The starting design was an antibody Fv that sat across the strands and adjoining loops of archaeal large ribosomal subunit protein eL31. All structures here were predicted, and each effect came from comparing models, not from measurement.

Target: MAEKEVEMTISLREIVYVSRKRRSSAAVSLLRGKVARFMKVPSENVWIDDSVNRFIWKRGIEKPPRKLRVKILKLEEDNSAEVLLPDQA

Starting design: VH: EVQLQQSGAELVRAGSSVKMSCKASGYTFTRRSSNWVKQRPGQGLEWIGYIDIDTGNIKYNEKFKGKTTLTVDKSSSTAYMQLRSLTSEDSAVYFCARRELKDRSPIKYYWGQGTTLTVSS VL: DISMTQGTSSLSARLGDRVTISCRASQDISNFLNWYQQKPDGTVSLLIYYAKRLQSGVPSRFSGSGSGTDYSLTISTLEQEDIATYFCQQRYSLTRTFGGGTKLEIK

H: and L: mark the antibody's heavy and light chains, each numbered sequentially; unprefixed residues belong to the target. Both chains met the acidic Glu77–Asp78 loop. The heavy chain also touched Trp47, while the light chain covered the N-terminus, Leu73 and Glu82.

## Mutant 1

The mutations were L:phenylalanine 32 to lysine, L:tyrosine 50 to isoleucine, L:arginine 53 to glutamate and L:arginine 96 to asparagine. The rings had lain against Glu3–Glu5 and Leu73, and the arginines had paired with Asp49 and Glu77, respectively.

Predicted affinity was severely compromised. No reliable pose emerged, plausibly because aromatic packing and charge pairing were removed together.

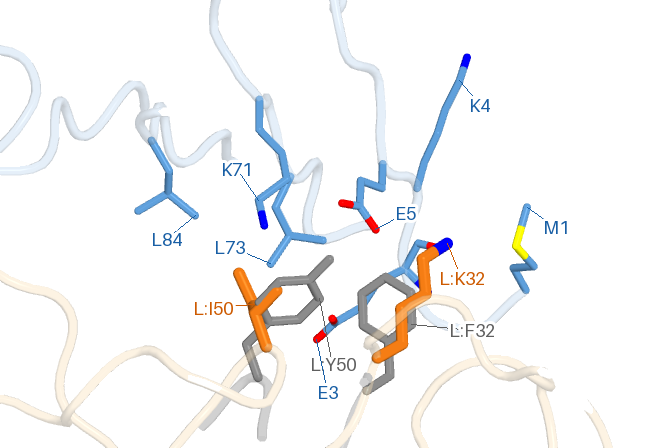
L:Phe32 to lysine and L:Tyr50 to isoleucine near Glu3, Glu5 and Leu73, with old side chains gray, new ones orange and target residues blue. The close-ups each come from a single predicted structure, whose polar contacts are dashed; the text follows the consensus of the predictions, so the two can differ.

## Mutant 2

This mutant combined H:asparagine 35 to serine, L:tyrosine 50 to tryptophan and L:tyrosine 92 to leucine. The original residues had hydrogen-bonded to Glu77, Glu5 and the Ala2 backbone, respectively.

Modelled affinity fell sharply, and the antibody could not be placed with confidence. Serine may have been too short, or tryptophan too bulky, to keep those side-chain bonds.

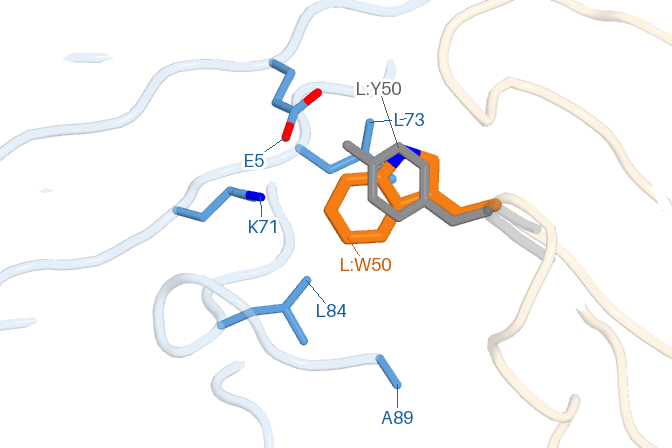
L:Tyr50 to tryptophan beside Glu5, Lys71 and Leu73.

## Mutant 3

H:serine 33 to isoleucine and H:arginine 99 to valine changed residues touching Glu77 and Asp78, respectively. L:phenylalanine 32 to glutamine and L:arginine 91 to tyrosine changed neighbors of Glu3.

Binding appeared greatly diminished in the prediction, with no trustworthy pose. Losing the arginines probably left Glu3, Glu77 and Asp78 short of positive partners.

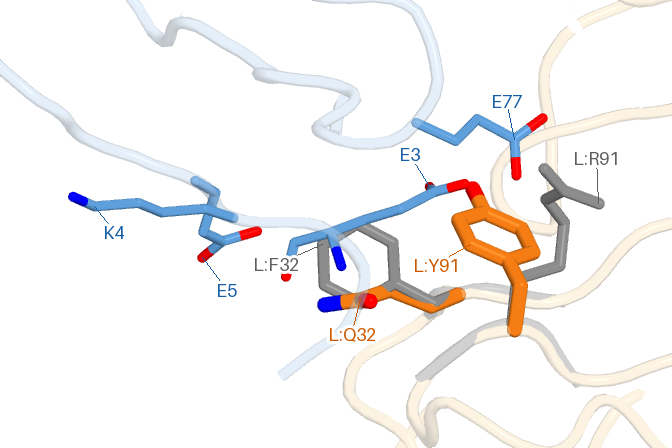
L:Arg91 to tyrosine and L:Phe32 to glutamine, laid onto the earlier pose near Glu3, Glu5 and Glu77.

## Mutant 4

The mutations were H:aspartate 52 to asparagine, H:aspartate 103 to valine and H:arginine 104 to aspartate. H:Asp52 had only grazed Glu77 and Asp78, and the others Trp47.

This mutant was a stronger predicted binder and became the current lead. H:Asn52 hydrogen-bonded to the Glu77 backbone, while H:Val103 and H:Asp104 made no lasting contact. Replacing a negative charge with a hydrogen-bond donor beside the acidic loop was a plausible, though not isolated, cause.

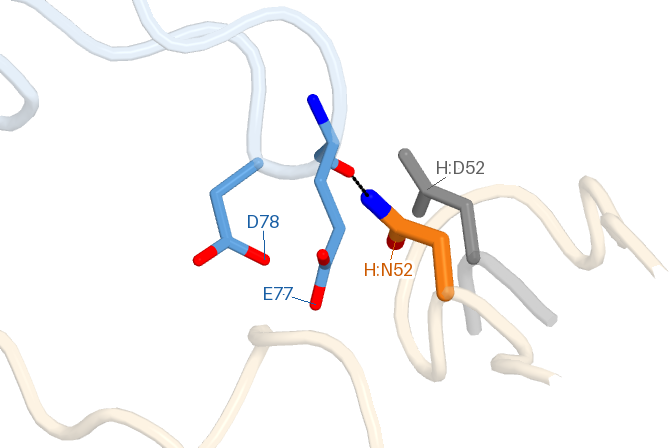
H:Asp52 to asparagine beside Glu77 and Asp78.

## Mutant 5

H:serine 33 to glutamine and H:tyrosine 50 to methionine altered residues against Glu77. With them came L:phenylalanine 32 to valine, at Glu3–Glu5 and Leu73, and L:tyrosine 49 to isoleucine, where the ring had brushed Trp47 and Glu82.

The computed binding was far weaker than the current lead's, and the pose was unresolved. Aromatic surface was lost, and glutamine may have crowded the loop that serine had hydrogen-bonded.

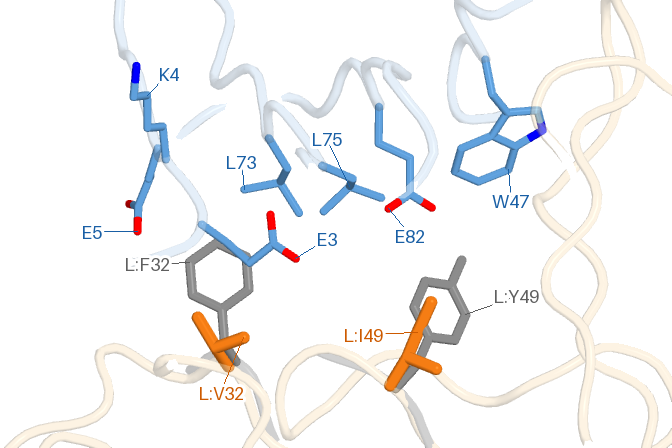
L:Phe32 to valine and L:Tyr49 to isoleucine, laid onto the earlier pose near Glu3, Leu73 and Glu82.

## Mutant 6

H:isoleucine 107 to phenylalanine was paired with L:tyrosine 92 to leucine. The isoleucine had touched Trp47 and Glu82, and the tyrosine Ala2 and the Glu3 backbone.

Predicted affinity improved, making this the current lead. H:Phe107 spread across Glu3, Leu73, Lys74, Leu75 and Glu82, its ring apparently suiting that partly hydrophobic strand surface. L:Leu92 touched Met1 and bonded backbone to backbone with Ala2, so leucine alone was unlikely to explain mutant 2. H:Ser105 also gained a hydrogen bond to Glu82.

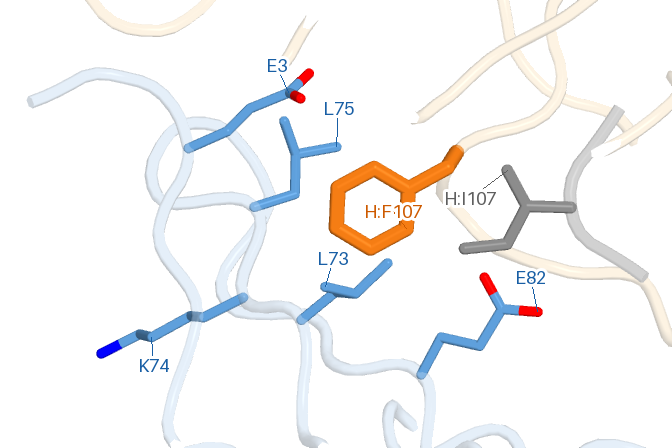
H:Ile107 to phenylalanine near Leu73, Leu75 and Glu82, with the old binder laid onto the new pose.

## Mutant 7

The mutations were L:tyrosine 49 to serine, L:leucine 92 to alanine and L:arginine 96 to tyrosine. These positions had supplied a hydrogen bond to Glu82, contact with Met1 and Ala2, and a salt bridge to Glu77, respectively.

Modelled affinity fell. The smaller side chains largely lost contact, and L:Tyr96 offered Glu77 a neutral hydrogen bond. H:Arg99 also lost its salt bridges, so weaker charge pairing probably contributed.

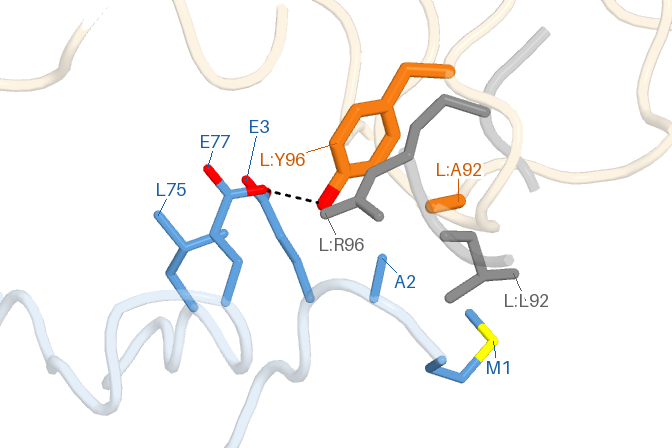
L:Arg96 to tyrosine and L:Leu92 to alanine near Met1, Ala2 and Glu77.

## Mutant 8

This mutant carried H:aspartate 104 to asparagine, H:serine 105 to proline and L:tyrosine 50 to leucine. The aspartate had skimmed Trp47, while the serine and tyrosine had hydrogen-bonded to Glu82 and Glu5.

Predicted binding appeared much diminished. H:Asn104 and H:Pro105 met Asp50 and Asp49, and L:Leu50 kept only Leu73. Neither proline nor leucine has a hydroxyl to offer a glutamate, which may have mattered.

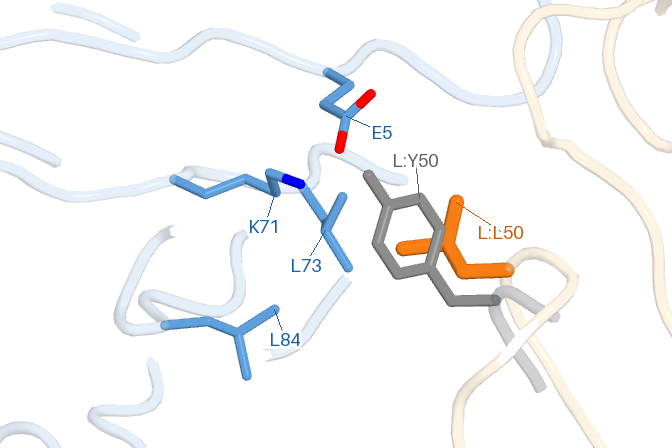
L:Tyr50 to leucine beside Glu5, Lys71 and Leu73.

## Mutant 9

H:aspartate 104 to arginine and L:leucine 92 to tyrosine restored starting residues near Trp47 and Met1. L:arginine 53 to asparagine changed the salt-bridge partner of Asp49 and Glu82.

The result was a much weaker predicted binder. L:Tyr92 kept the leucine's contacts and H:Arg104 remained peripheral, but L:Asn53 touched only Leu84. Its lost charge was the likeliest cause.

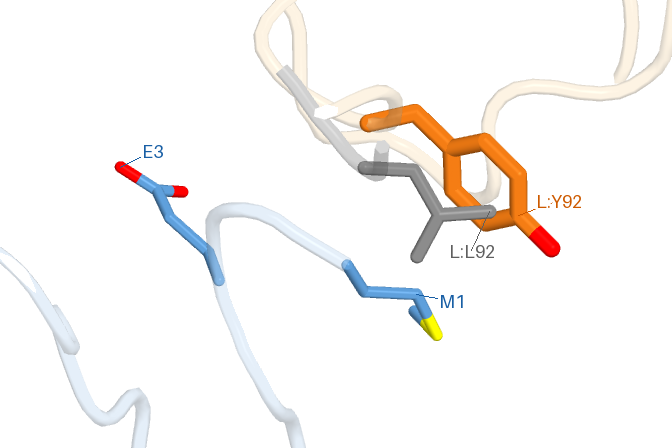
L:Leu92 to tyrosine beside Met1 and Glu3.

## Mutant 10

The mutations were H:arginine 99 to lysine, H:glutamate 100 to aspartate, H:leucine 101 to arginine and L:lysine 52 to arginine. Only H:Arg99 had consistently engaged the target, touching Leu75 and pairing with Glu77 and Asp78.

Computed binding improved, and this became the current lead. H:Lys99 kept the salt bridges, L:Arg52 reached Ala89, and the others stayed out of regular contact. Added positive charge may have suited this acidic face, but the contacts did not clearly explain the gain.

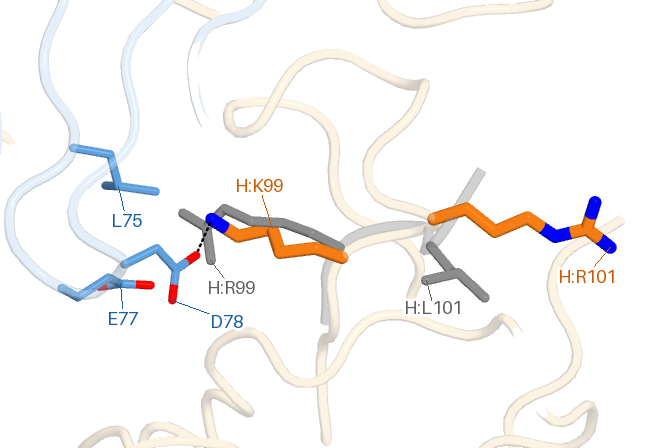
H:Arg99 to lysine and H:Leu101 to arginine, shown with Leu75, Glu77 and Asp78.

## Mutant 11

H:serine 105 to aspartate accompanied H:phenylalanine 107 to isoleucine. The serine had touched Trp47 and bonded to Glu82, and the ring had covered Leu73–Leu75.

Predicted affinity was compromised. The pose shifted, H:Asp105 disengaged, and H:Ile107 touched only Trp47. Repulsion from Glu82 and lost strand coverage could both have contributed.

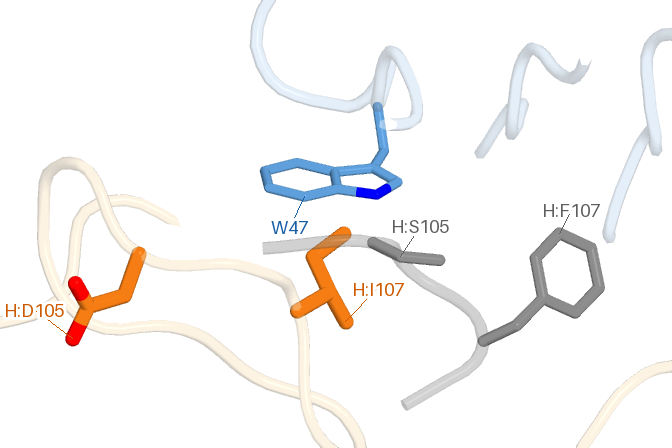
H:Phe107 to isoleucine and H:Ser105 to aspartate, shown with Trp47 and with the old binder laid onto the new pose.

## Mutant 12

The mutations were L:phenylalanine 32 to tyrosine, L:tyrosine 49 to leucine and L:leucine 92 to phenylalanine. The old residues had met Glu3–Glu5 and Leu73, Glu82, and Met1 and Ala2, respectively.

Modelled affinity dropped steeply. L:Tyr32 gained a bond to the Glu5 backbone but left Leu73, L:Leu49 lost Glu82, and L:Phe92 made only glancing contact. The new bond apparently could not offset these losses.

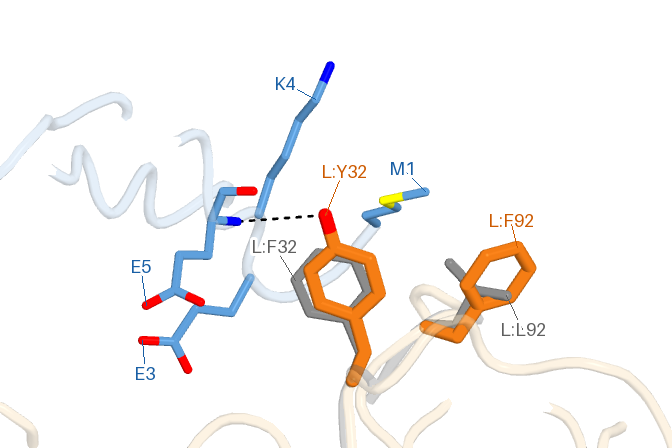
L:Phe32 to tyrosine and L:Leu92 to phenylalanine near Met1, Glu3 and Glu5, with the old binder laid onto the new pose.

## Mutant 13

H:asparagine 52 to histidine was combined with L:tyrosine 49 to leucine. The asparagine had hydrogen-bonded to Asp78 and the Glu77 backbone, and the tyrosine to Glu82.

Binding appeared greatly reduced in the model. Neither replacement kept those bonds, probably because histidine placed its donors differently and the leucine side chain had none.

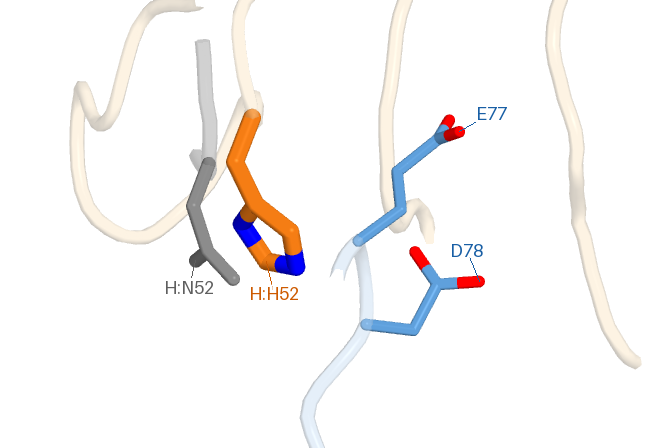
H:Asn52 to histidine beside Glu77 and Asp78.

## Mutant 14

This mutant carried H:lysine 99 to asparagine, H:tyrosine 109 to histidine and L:arginine 53 to asparagine. The lysine had paired with Glu77 and Asp78, and the arginine with Asp49 and Glu82; the tyrosine had no persistent contact.

It was predicted to bind far more weakly than the current lead. H:Asn99 managed a hydrogen bond to Asp78, while H:His109 and L:Asn53 stayed clear. Short, neutral amides seemed poor substitutes for long, charged side chains.

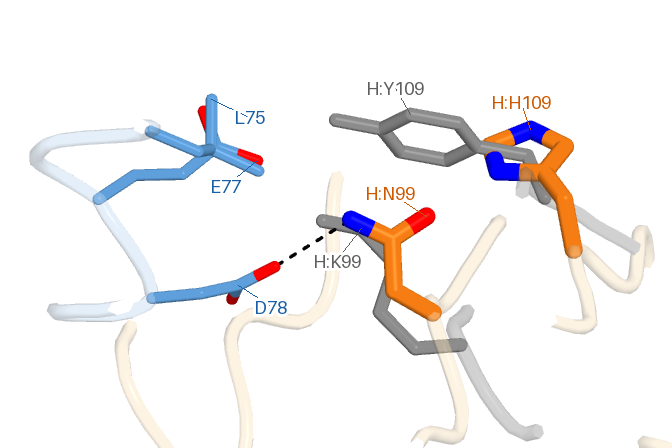
H:Lys99 to asparagine and H:Tyr109 to histidine, shown with Leu75, Glu77 and Asp78.

## Mutant 15

H:valine 103 to glycine and H:aspartate 104 to arginine changed residues that had brushed Trp47. L:arginine 91 to histidine and L:leucine 92 to tyrosine changed the partners of Glu3 and of Met1 and Ala2.

Computed binding weakened greatly. The heavy-chain replacements remained marginal, and L:Tyr92 moved its backbone bond to Glu3. L:His91 lost the Glu3 salt bridge, a likely cost even though L:Arg96 picked it up.

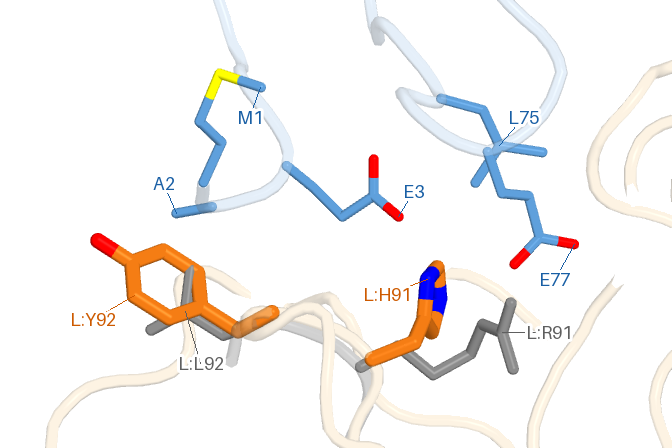
L:Leu92 to tyrosine and L:Arg91 to histidine near Met1, Ala2 and Glu3.

## Mutant 16

The mutations were H:asparagine 35 to tyrosine and H:proline 106 to arginine. The asparagine had bonded to Glu77, and the proline had rested against Trp47 and Ser80.

Predicted affinity was badly compromised, and no dependable pose was found. The larger side chains may not have fitted, and removing proline may have loosened CDR-H3.

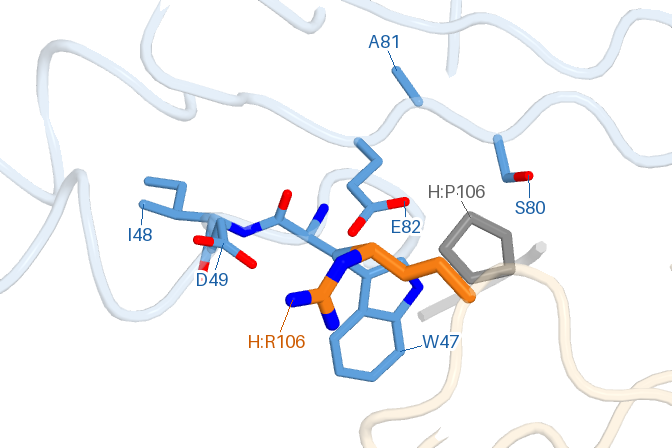
H:Pro106 to arginine near Trp47, Ser80 and Glu82.

## What the target favored

The best design was mutant 10, which also carried the mutations of mutants 4 and 6. It had a confidently modelled interface and far better predicted binding than the start.

Final design: VH: EVQLQQSGAELVRAGSSVKMSCKASGYTFTRRSSNWVKQRPGQGLEWIGYINIDTGNIKYNEKFKGKTTLTVDKSSSTAYMQLRSLTSEDSAVYFCARKDRKVDSPFKYYWGQGTTLTVSS VL: DISMTQGTSSLSARLGDRVTISCRASQDISNFLNWYQQKPDGTVSLLIYYARRLQSGVPSRFSGSGSGTDYSLTISTLEQEDIATYFCQQRLSLTRTFGGGTKLEIK

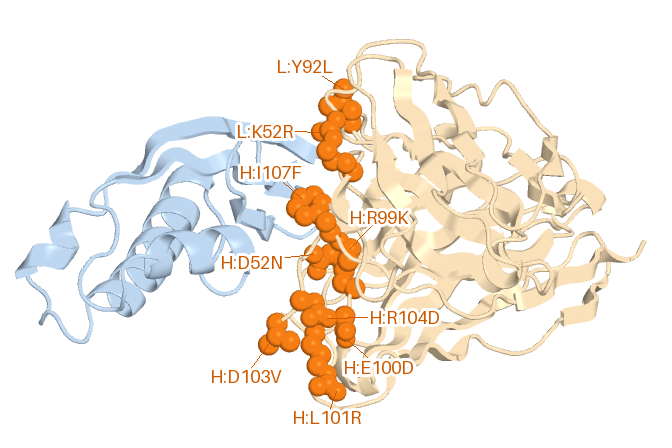
The final complex, with the target pale blue, the binder pale orange and side chains differing from the start as orange spheres.

Because mutations always came in groups, individual preferences remained inferences. The predictions favored meeting this acidic face with positive side chains: lysine or arginine at H:99 for Glu77 and Asp78, and arginine at L:96 for Glu77, L:91 for Glu3 and L:53 for Asp49 and Glu82. They also favored compact hydrogen-bond donors, with H:Ser33, H:Asn35 and H:Asn52 around the acidic loop and H:Ser105 at Glu82.

Across the strands, the models preferred phenylalanine at H:107 and L:32, and tyrosine at L:49 and L:50, where hydroxyls could reach Glu82 and Glu5. H:Pro106 sat against Trp47, and L:92 held the N-terminus through its backbone, with leucine in the best design. The changes to avoid, by these predictions, were removing the paired positive charges, placing acids beside the target's acids, swapping contacting rings for aliphatic side chains, and adding bulk at the compact polar positions.